User: The target is a phage tail assembly protein from Gammaproteobacteria, or possibly one domain of it.

Target sequence: MMTTEITLDHPIEHNGEMINTLHMRRPKVKDMMRVQQLNAAKTAEQREAKMFINLCEITPEFLEEMDMADYFKLQQAYSGFLPSRSQLQEN

Starting binder, an 86-residue miniprotein: SEDFTEEEIEKAKAAFKRILSAMIKDMKENGADPKLIKLTEYNRDSGAQSRGMAKAYLEYLTKEVGKTNPKLAKKFEEYVKEFEAV

Backbone model:
């Protein structure tokens, strides 16, 4: 309920353990504010990565080892928490 | 020893957005998976992608579309080439 499970197509060895599943919690306003409070010289790509690190409770090193296809699965999970443009009614 | 100029970066970002908009239109017209359309809209709107990440996403999207619609995937390969030329 509170998290979305992401199964990695390309598992990662971390601290001697093979990790094949991540869990992303639903983002809250405080999550976005925390990312913004980190020094703001970062690109949007870097801020996205920090958001995923926080929501999945992983490390930057773990994220750097991820296959790009699995990274896009993180994006899919995250975008699923957001309204789509077709669901947003602009008055 | 040359970095991309601000103009070159903006051209690549604009091309990425333009190409993704065309891909989204094609996906909607062909009944593609709504979750994949939503992810593609997320990538178009975020503006977060480096050139490498943008190309990786276009290739990923093409492969995913090809699982159910090989004909559309062949069209998407042309969009990837278009982006590479920018």
């Amino acid at each position: 309920m509170m998290t979305t499970e992401i199964t990695l197509d390309h598992p990662i060895e971390h601290n001697g353990e093979m990790i094949n599943t991540l869990h992303m919690r639903r983002p809250k306003v405080k999550d976005m504010m925390r990312v913004q409070q980190l020094n703001a010289a970062k690109t949007a790509e870097q801020r996205e990565a920090k958001m995923f690190i926080n929501l999945c409770e992983i490390t930057p090193e773990f994220l750097e080892e991820m296959d790009m296809a699995d990274y896009f699965k993180l994006q899919q999970a995250y975008s699923g928490f957001l309204p789509s443009r077709s669901q947003l009614q602009e008055n | 020893s040359e970095d991309f100029t601000e103009e070159e970066i903006e051209k690549a970002k604009a091309a990425f957005k333009r190409i993704l908009s065309a891909m989204i239109k094609d996906m909607k017209e062909n009944g593609a998976d709504p979750k994949l359309i939503k992810l593609t809209e997320y990538n178009r709107d975020s503006g977060a992608q480096s050139r490498g990440m943008a190309k990786a996403y276009l290739e990923y999207l093409t492969k995913e579309v090809g699982k159910t619609n090989p004909k559309l995937a062949k069209k998407f390969e042309e969009y990837v080439k278009e982006f590479e030329a920018v």

Reply: All the structures here, and the effect of every sequence change, are inferred from computer predictions rather than measured.

User: What does Ala48Ser do to the binder?

Reply: It gives a predicted gain and becomes the baseline. In this binder loop, alanine only grazes the target's Ala44 and Glu45, whereas serine rests against Ala44. A small polar residue is reasonable at a loop edge, and the closer fit may help, though the contacts offer little explanation.

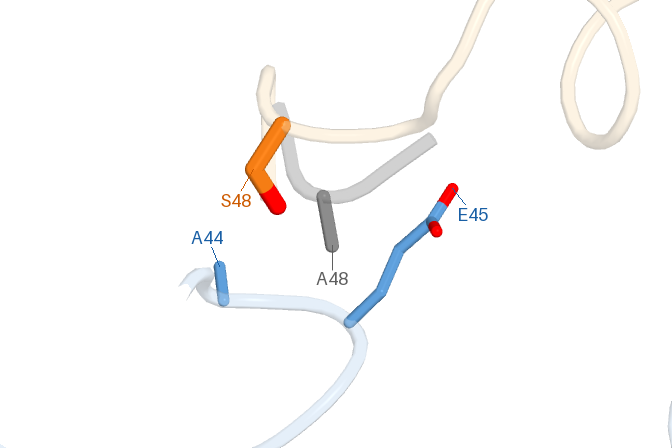
Binder change Ala48Ser beside target Ala44 and Glu45, with the old side chain in gray, the new one in orange and target residues in blue. Only one of the repeated predictions is pictured each time, with dashes for its possible hydrogen bonds; the text goes by what most predictions agree on, which may be fewer bonds.

User: What about Tyr42Lys, in the binder's second helix?

Reply: The predicted loss is large, so tyrosine stays. It hydrogen-bonds to the target's Glu48 and packs against that residue, Gln75, Tyr78, Ser79 and Leu82. With lysine, no reliable bound arrangement emerges. Although lysine could in principle pair with glutamate, its thin, flexible chain is probably a poor substitute for a broad ring with a hydroxyl at its tip.

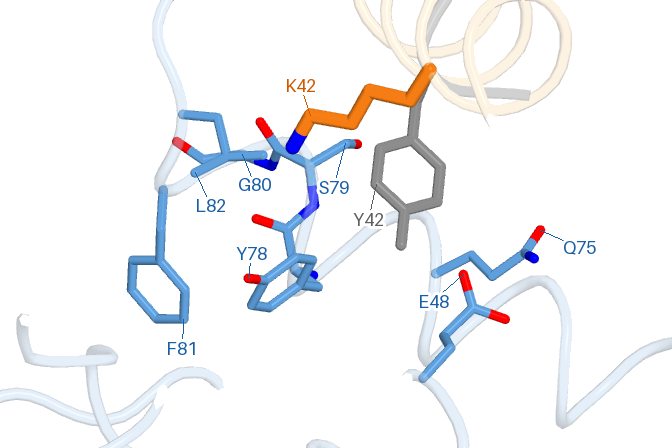
Tyr42Lys laid onto the earlier design's pose, with target residues including Glu48, Gln75, Tyr78 and Leu82.

User: And Asn43Tyr, next door?

Reply: Computed binding goes down sharply, and the change is dropped. The binder's Asn43 hydrogen-bonds to the target's Gln75, a natural pairing of two amides. The tyrosine variant cannot be placed on the target with confidence, perhaps because the ring is too bulky to preserve that pairing.

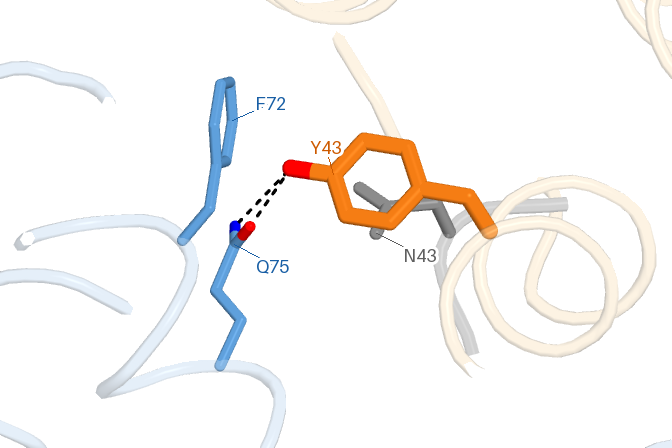
Asn43Tyr with target Phe72 and Gln75.

User: How does Lys35Thr fare?

Reply: The predicted effect is neutral, and the baseline keeps lysine. This position in the binder's second helix makes a backbone hydrogen bond to the target's Gln76, while threonine only brushes that residue. Neither the bond nor the positive charge appears essential.

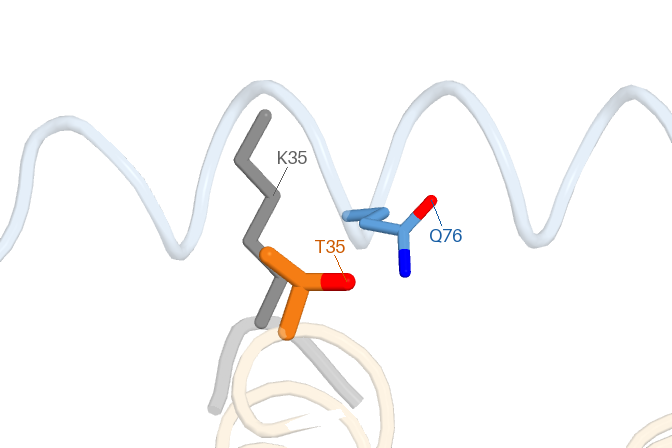
Lys35Thr with target Gln76.

User: What happens with Lys38Asn and Ala56Trp together?

Reply: This variant is a poorer predicted binder, and neither change is kept. Lys38, in the binder's second helix, hydrogen-bonds to the backbone of the target's Ser79 and Leu82. The shorter asparagine makes only glancing contact with Ser79, Gly80 and Ser84. In the binder's third helix, tryptophan retains alanine's contact with target Phe72 and adds Met68. The lost hydrogen bonds are a plausible cause, but the bulky tryptophan could also contribute.

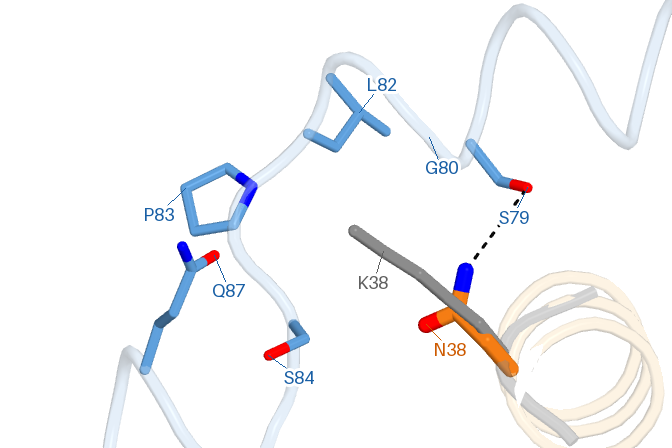
Lys38Asn with target residues including Ser79, Gly80, Leu82 and Ser84.

User: Next is Tyr60Leu, in the third helix.

Reply: The modelled interaction gets much weaker, so Tyr60 remains. The binder's ring lies against the target's Ala69 and Phe72, and the leucine variant has no dependable docking position. Leucine is hydrophobic too, which suggests that this spot needs tyrosine's reach or flat aromatic face as well.

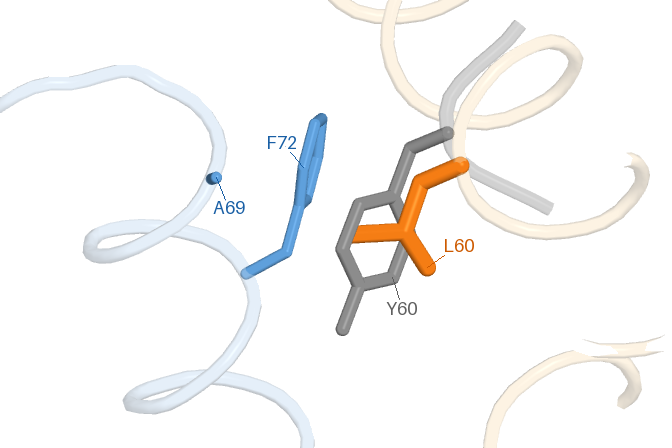
Tyr60Leu with target Ala69 and Phe72.

User: What does Met53Ala do?

Reply: It brings a predicted loss and is set aside. From the binder's third helix, methionine reaches the target's Glu45, Met68, Tyr71 and Phe72. Alanine barely reaches Glu45 and Phe72. A long, flexible nonpolar chain can mould itself to this largely hydrophobic patch, which a methyl group probably leaves underfilled.

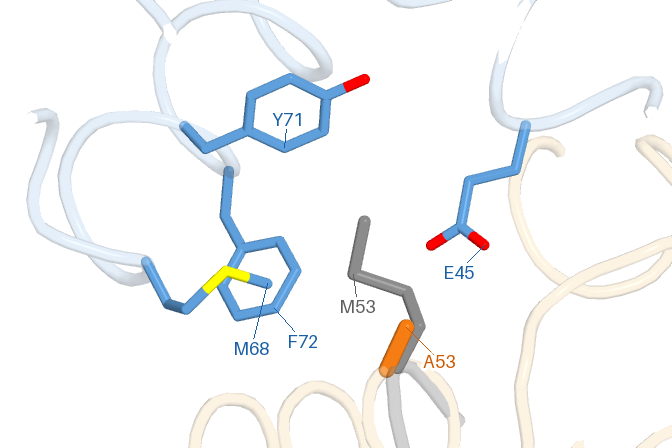
Met53Ala with target Glu45, Met68, Tyr71 and Phe72.

User: And Tyr42Met combined with Gln49Asp?

Reply: The predicted effect is strongly negative, and both changes are discarded. No trustworthy complex is predicted. Methionine lacks the ring and hydroxyl that the binder's Tyr42 uses around target Glu48 and Tyr78. The binder's loop residue Gln49 lightly touches target Glu45, so aspartate could bring like charges together. Either change might be responsible, or both.

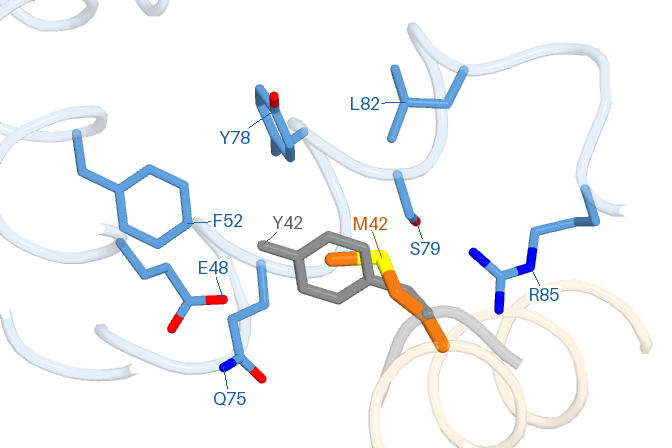
Tyr42Met with target residues including Glu48, Gln75, Tyr78 and Leu82.

User: How about Ser46Lys, in the second helix?

Reply: Computed binding goes up, and this variant is the new baseline, carrying Ser48 and Lys46. The binder's serine has no consistent contact with the target. Lysine lies against the target's Glu48 and forms a salt bridge with it. Its length and positive charge probably explain the gain, engaging an acidic residue that the binder's Tyr42 already holds.

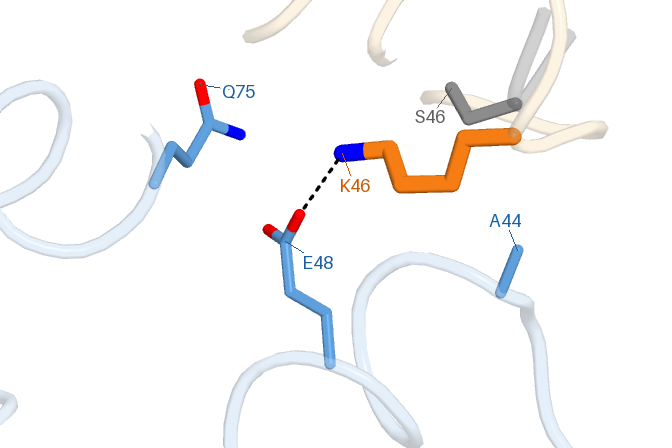
Ser46Lys with target Ala44, Glu48 and Gln75.

User: What is the effect of Leu36Glu?

Reply: The modelled interaction gets weaker, so leucine stays. In the binder's second helix, Leu36 just skims the target's Gln76, and glutamate makes no lasting contact. The binder's Lys35 also loses its backbone hydrogen bond to Gln76, while its loop residues Ser48 and Gln49 gain contacts around target Thr43, Ala44 and Glu45. These mixed shifts don't clearly explain the loss. Replacing a nonpolar residue with a charge might disturb how the helix sits.

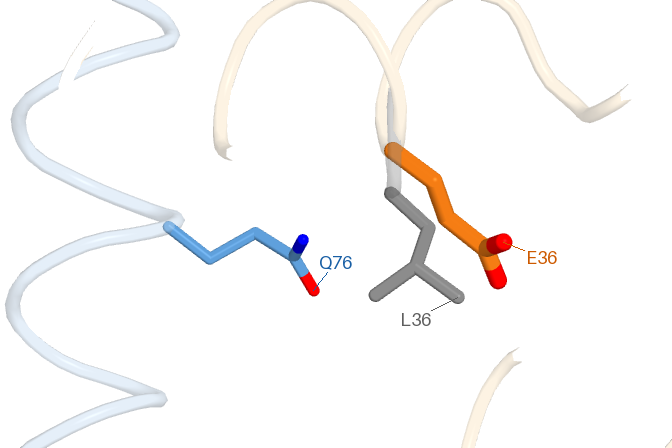
Leu36Glu with target Gln76.

User: What if the binder's Ser48 changes again, as Ser48Ile?

Reply: Computed binding is essentially unchanged, and serine is retained. In this baseline serine only grazes the target's Ala44 and Glu45, and isoleucine grazes Glu45. The neighbouring binder residue Gln49 picks up contact with target Thr43 and a backbone hydrogen bond to Glu45. Since a nonpolar side chain does about as well, serine's hydroxyl is unlikely to be what gives it the edge over alanine.

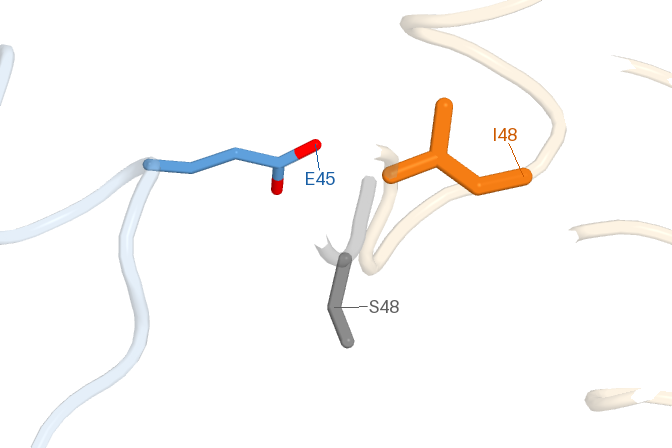
Ser48Ile near target Glu45, with the old binder laid onto the new pose.

User: And Asn43His?

Reply: It is a much poorer predicted binder and is not adopted. Histidine still hydrogen-bonds to the target's Gln75 and adds packing on Phe72, and the binder's Gln49 gains a backbone hydrogen bond to target Glu45. However, the binder's Met53 loses contact with target Glu45 and Tyr71, and its Lys35 loses the bond to Gln76. The larger ring may shift the surrounding fit, so a hydrogen bond alone seems insufficient here.

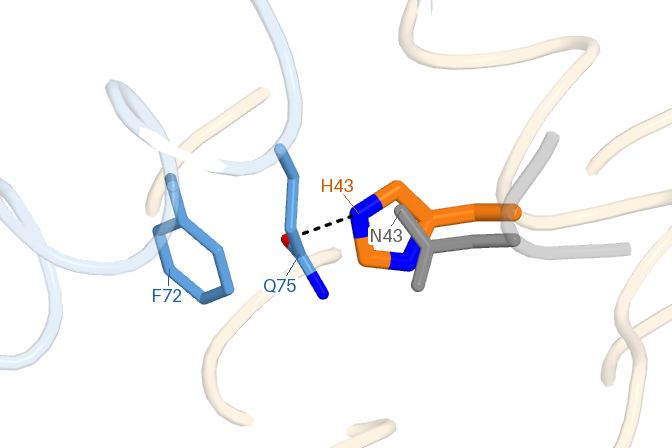
Asn43His with target Phe72 and Gln75.

User: What about Asn43Gly?

Reply: There is a large predicted loss, leaving asparagine in place. Glycine gives up the hydrogen bond to the target's Gln75 and may loosen the helix. The binder's Met53 also comes away from target Tyr71, and its Tyr60 from Ala69. Taken with tyrosine and histidine, this suggests that the position needs both a polar group and a compact shape.

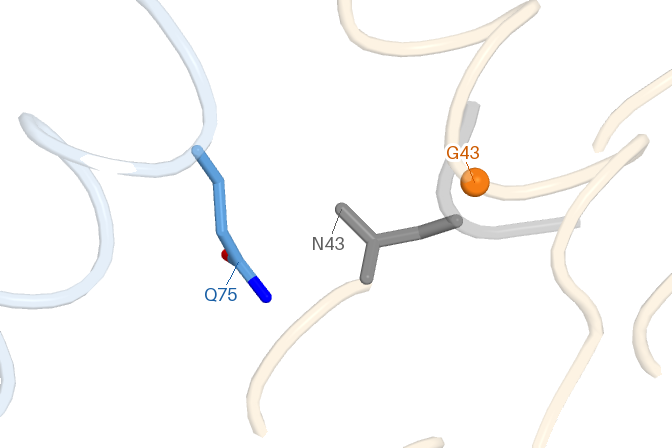
Asn43Gly with target Gln75.

User: How do Lys46Tyr and Tyr57Ala do as a pair?

Reply: Computed binding falls steeply, and neither is carried forward. Tyrosine at binder position 46 forfeits the salt bridge to the target's Glu48 and only brushes Leu82. Alanine at position 57, in the third helix, still touches target Phe72 but offers far less surface than a ring. New contacts elsewhere, with the target's Ser79, Arg85 and Glu45, do not compensate. Both changes plausibly cost something, but their shares are unknown.

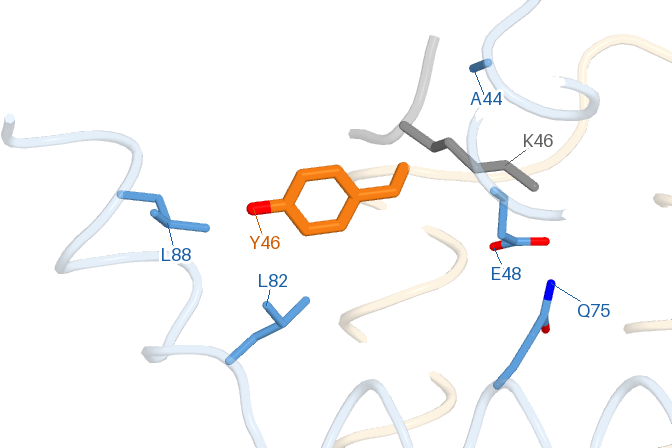
Lys46Tyr with target residues including Glu48, Gln75 and Leu82.

User: What about Lys38Ile with Glu41Ala, both in the second helix?

Reply: The modelled interaction becomes far weaker, and the baseline stands. The variant has no convincing bound position. Isoleucine's side chain cannot make the hydrogen bonds that the binder's Lys38 forms with the backbone of target Ser79 and Leu82. Alanine removes a negative charge that sits lightly against target Arg85. Both reduce polar complementarity, so the loss cannot be assigned to just one.

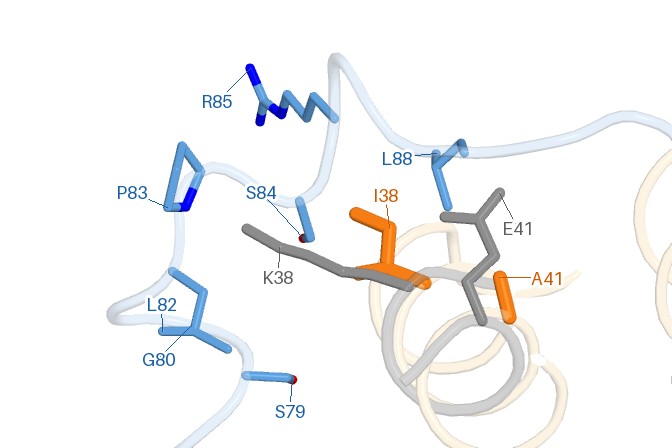
Lys38Ile and Glu41Ala with target residues including Ser79, Leu82, Ser84 and Arg85.

User: And Ala56Leu?

Reply: The predicted effect is negligible, so alanine is kept. Leucine extends this binder position's packing from the target's Phe72 to Met68 as well. Elsewhere, the binder's Ser48 gains a hydrogen bond to the backbone of target Ala44, and its Lys35 loses the one to Gln76. There seems to be room for a larger nonpolar residue, but little reward for filling it.

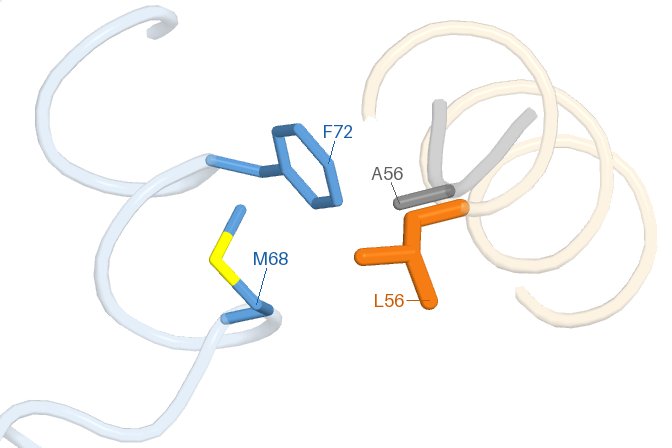
Ala56Leu with target Met68 and Phe72.

User: What happens with Tyr42Phe and Ala56Glu?

Reply: The pair gives a large predicted loss and is dropped. The binder's phenylalanine still packs against target Gln75, Tyr78 and Ser79, but it has no hydroxyl to bond with Glu48 and no longer packs on that residue or Leu82. Glutamate at binder position 56 trades target Phe72 for Met68, placing a charge on a nonpolar patch. The hydroxyl may well matter, though this variant does not isolate it.

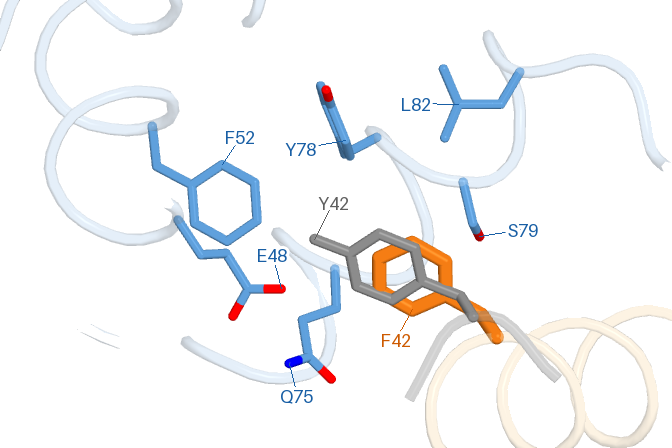
Tyr42Phe with target residues including Glu48, Gln75, Tyr78 and Ser79.

User: How about Leu39Gly together with Tyr42Met?

Reply: The predicted effect is heavily negative, so both original residues stay. The binder cannot be docked with any certainty. Its Leu39 normally rests on the target's Gln75 and Gln76, and glycine removes that side chain while favoring a floppier helix. Because the variant also loses the binder's Tyr42, it says little about Leu39 on its own.

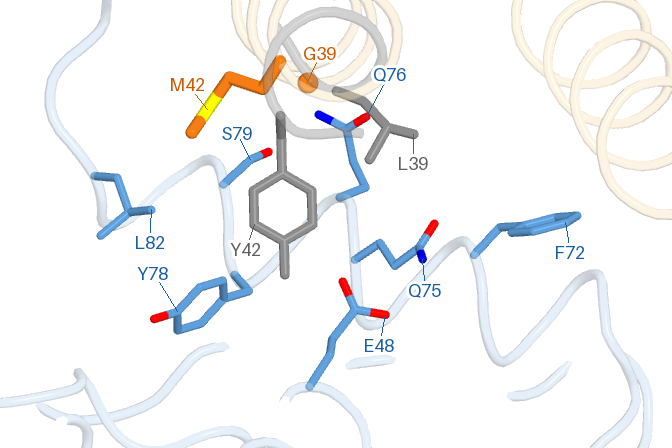
Tyr42Met and Leu39Gly with target residues including Glu48, Gln75, Gln76 and Tyr78.

User: And Arg44Leu with Tyr57Phe?

Reply: This is a better predicted binder, and both changes join the baseline. Arg44, in the binder's second helix, has no stable target contact in the previous baseline, and in the starting design it lies near the like-charged target Arg85. Leucine packs against Arg85, whose long side chain offers nonpolar surface. Phenylalanine at binder position 57 keeps tyrosine's packing on target Phe72 without the hydroxyl. Added packing and reduced repulsion are plausible reasons for the gain, but neither change can be credited separately.

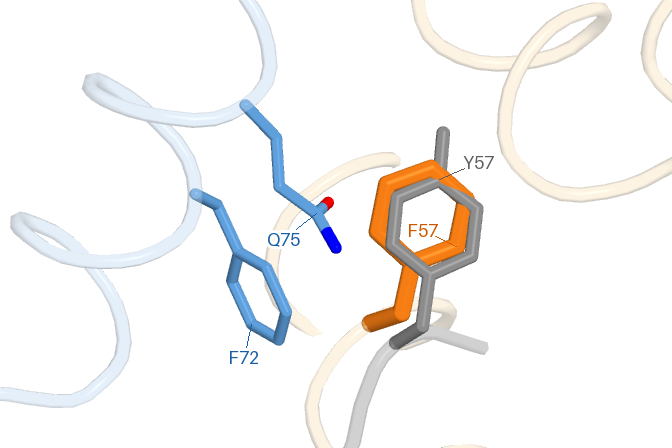
Tyr57Phe with target Phe72 and Gln75.

User: Which design comes out best overall?

Reply: That last variant, which combines Arg44Leu, Ser46Lys, Ala48Ser and Tyr57Phe. It shows a large predicted gain over the starting design, and its interface is modelled with confidence.

Final sequence: SEDFTEEEIEKAKAAFKRILSAMIKDMKENGADPKLIKLTEYNLDKGSQSRGMAKAFLEYLTKEVGKTNPKLAKKFEEYVKEFEAV

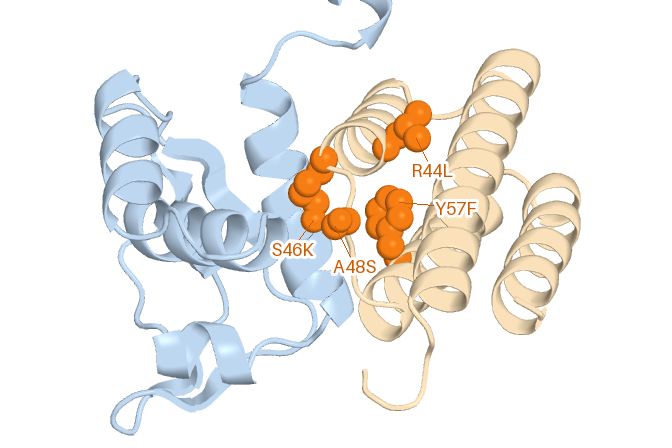
The whole final complex, with the target in pale blue, the binder in pale orange and the side chains that differ from the start as orange spheres.

User: So what does this target want from a binder?

Reply: The predictions favor two binder helices with different jobs. The second helix supplies most of the polar contacts. It needs tyrosine at position 42, bonding to target Glu48 and packing among Gln75, Tyr78, Ser79 and Leu82, and a compact asparagine at 43 for Gln75. A lysine at 46 adds a salt bridge to target Glu48. Lysine at binder position 38 reaches the target backbone near Leu82, and leucine at 39 covers Gln75 and Gln76, though both are tested only in paired changes. Around target Arg85, the best design has the binder's acidic Asp45 and Glu41 and its nonpolar Leu44.

The third helix covers the target's hydrophobic patch of Met68, Ala69, Tyr71 and Phe72. Here the predictions favor a long nonpolar side chain at binder position 53, tyrosine at 60 and probably a ring at 57. There is more latitude at binder position 35 (lysine or threonine), 48 (serine or isoleucine) and 56 (alanine or leucine).

They argue against replacing the binder's Tyr42, putting a ring or glycine at 43, shrinking 53 or 60, and placing glutamate at 36. Charge on the hydrophobic patch and like charges facing target Glu45 or Arg85 also look best avoided, although that evidence comes from combined changes.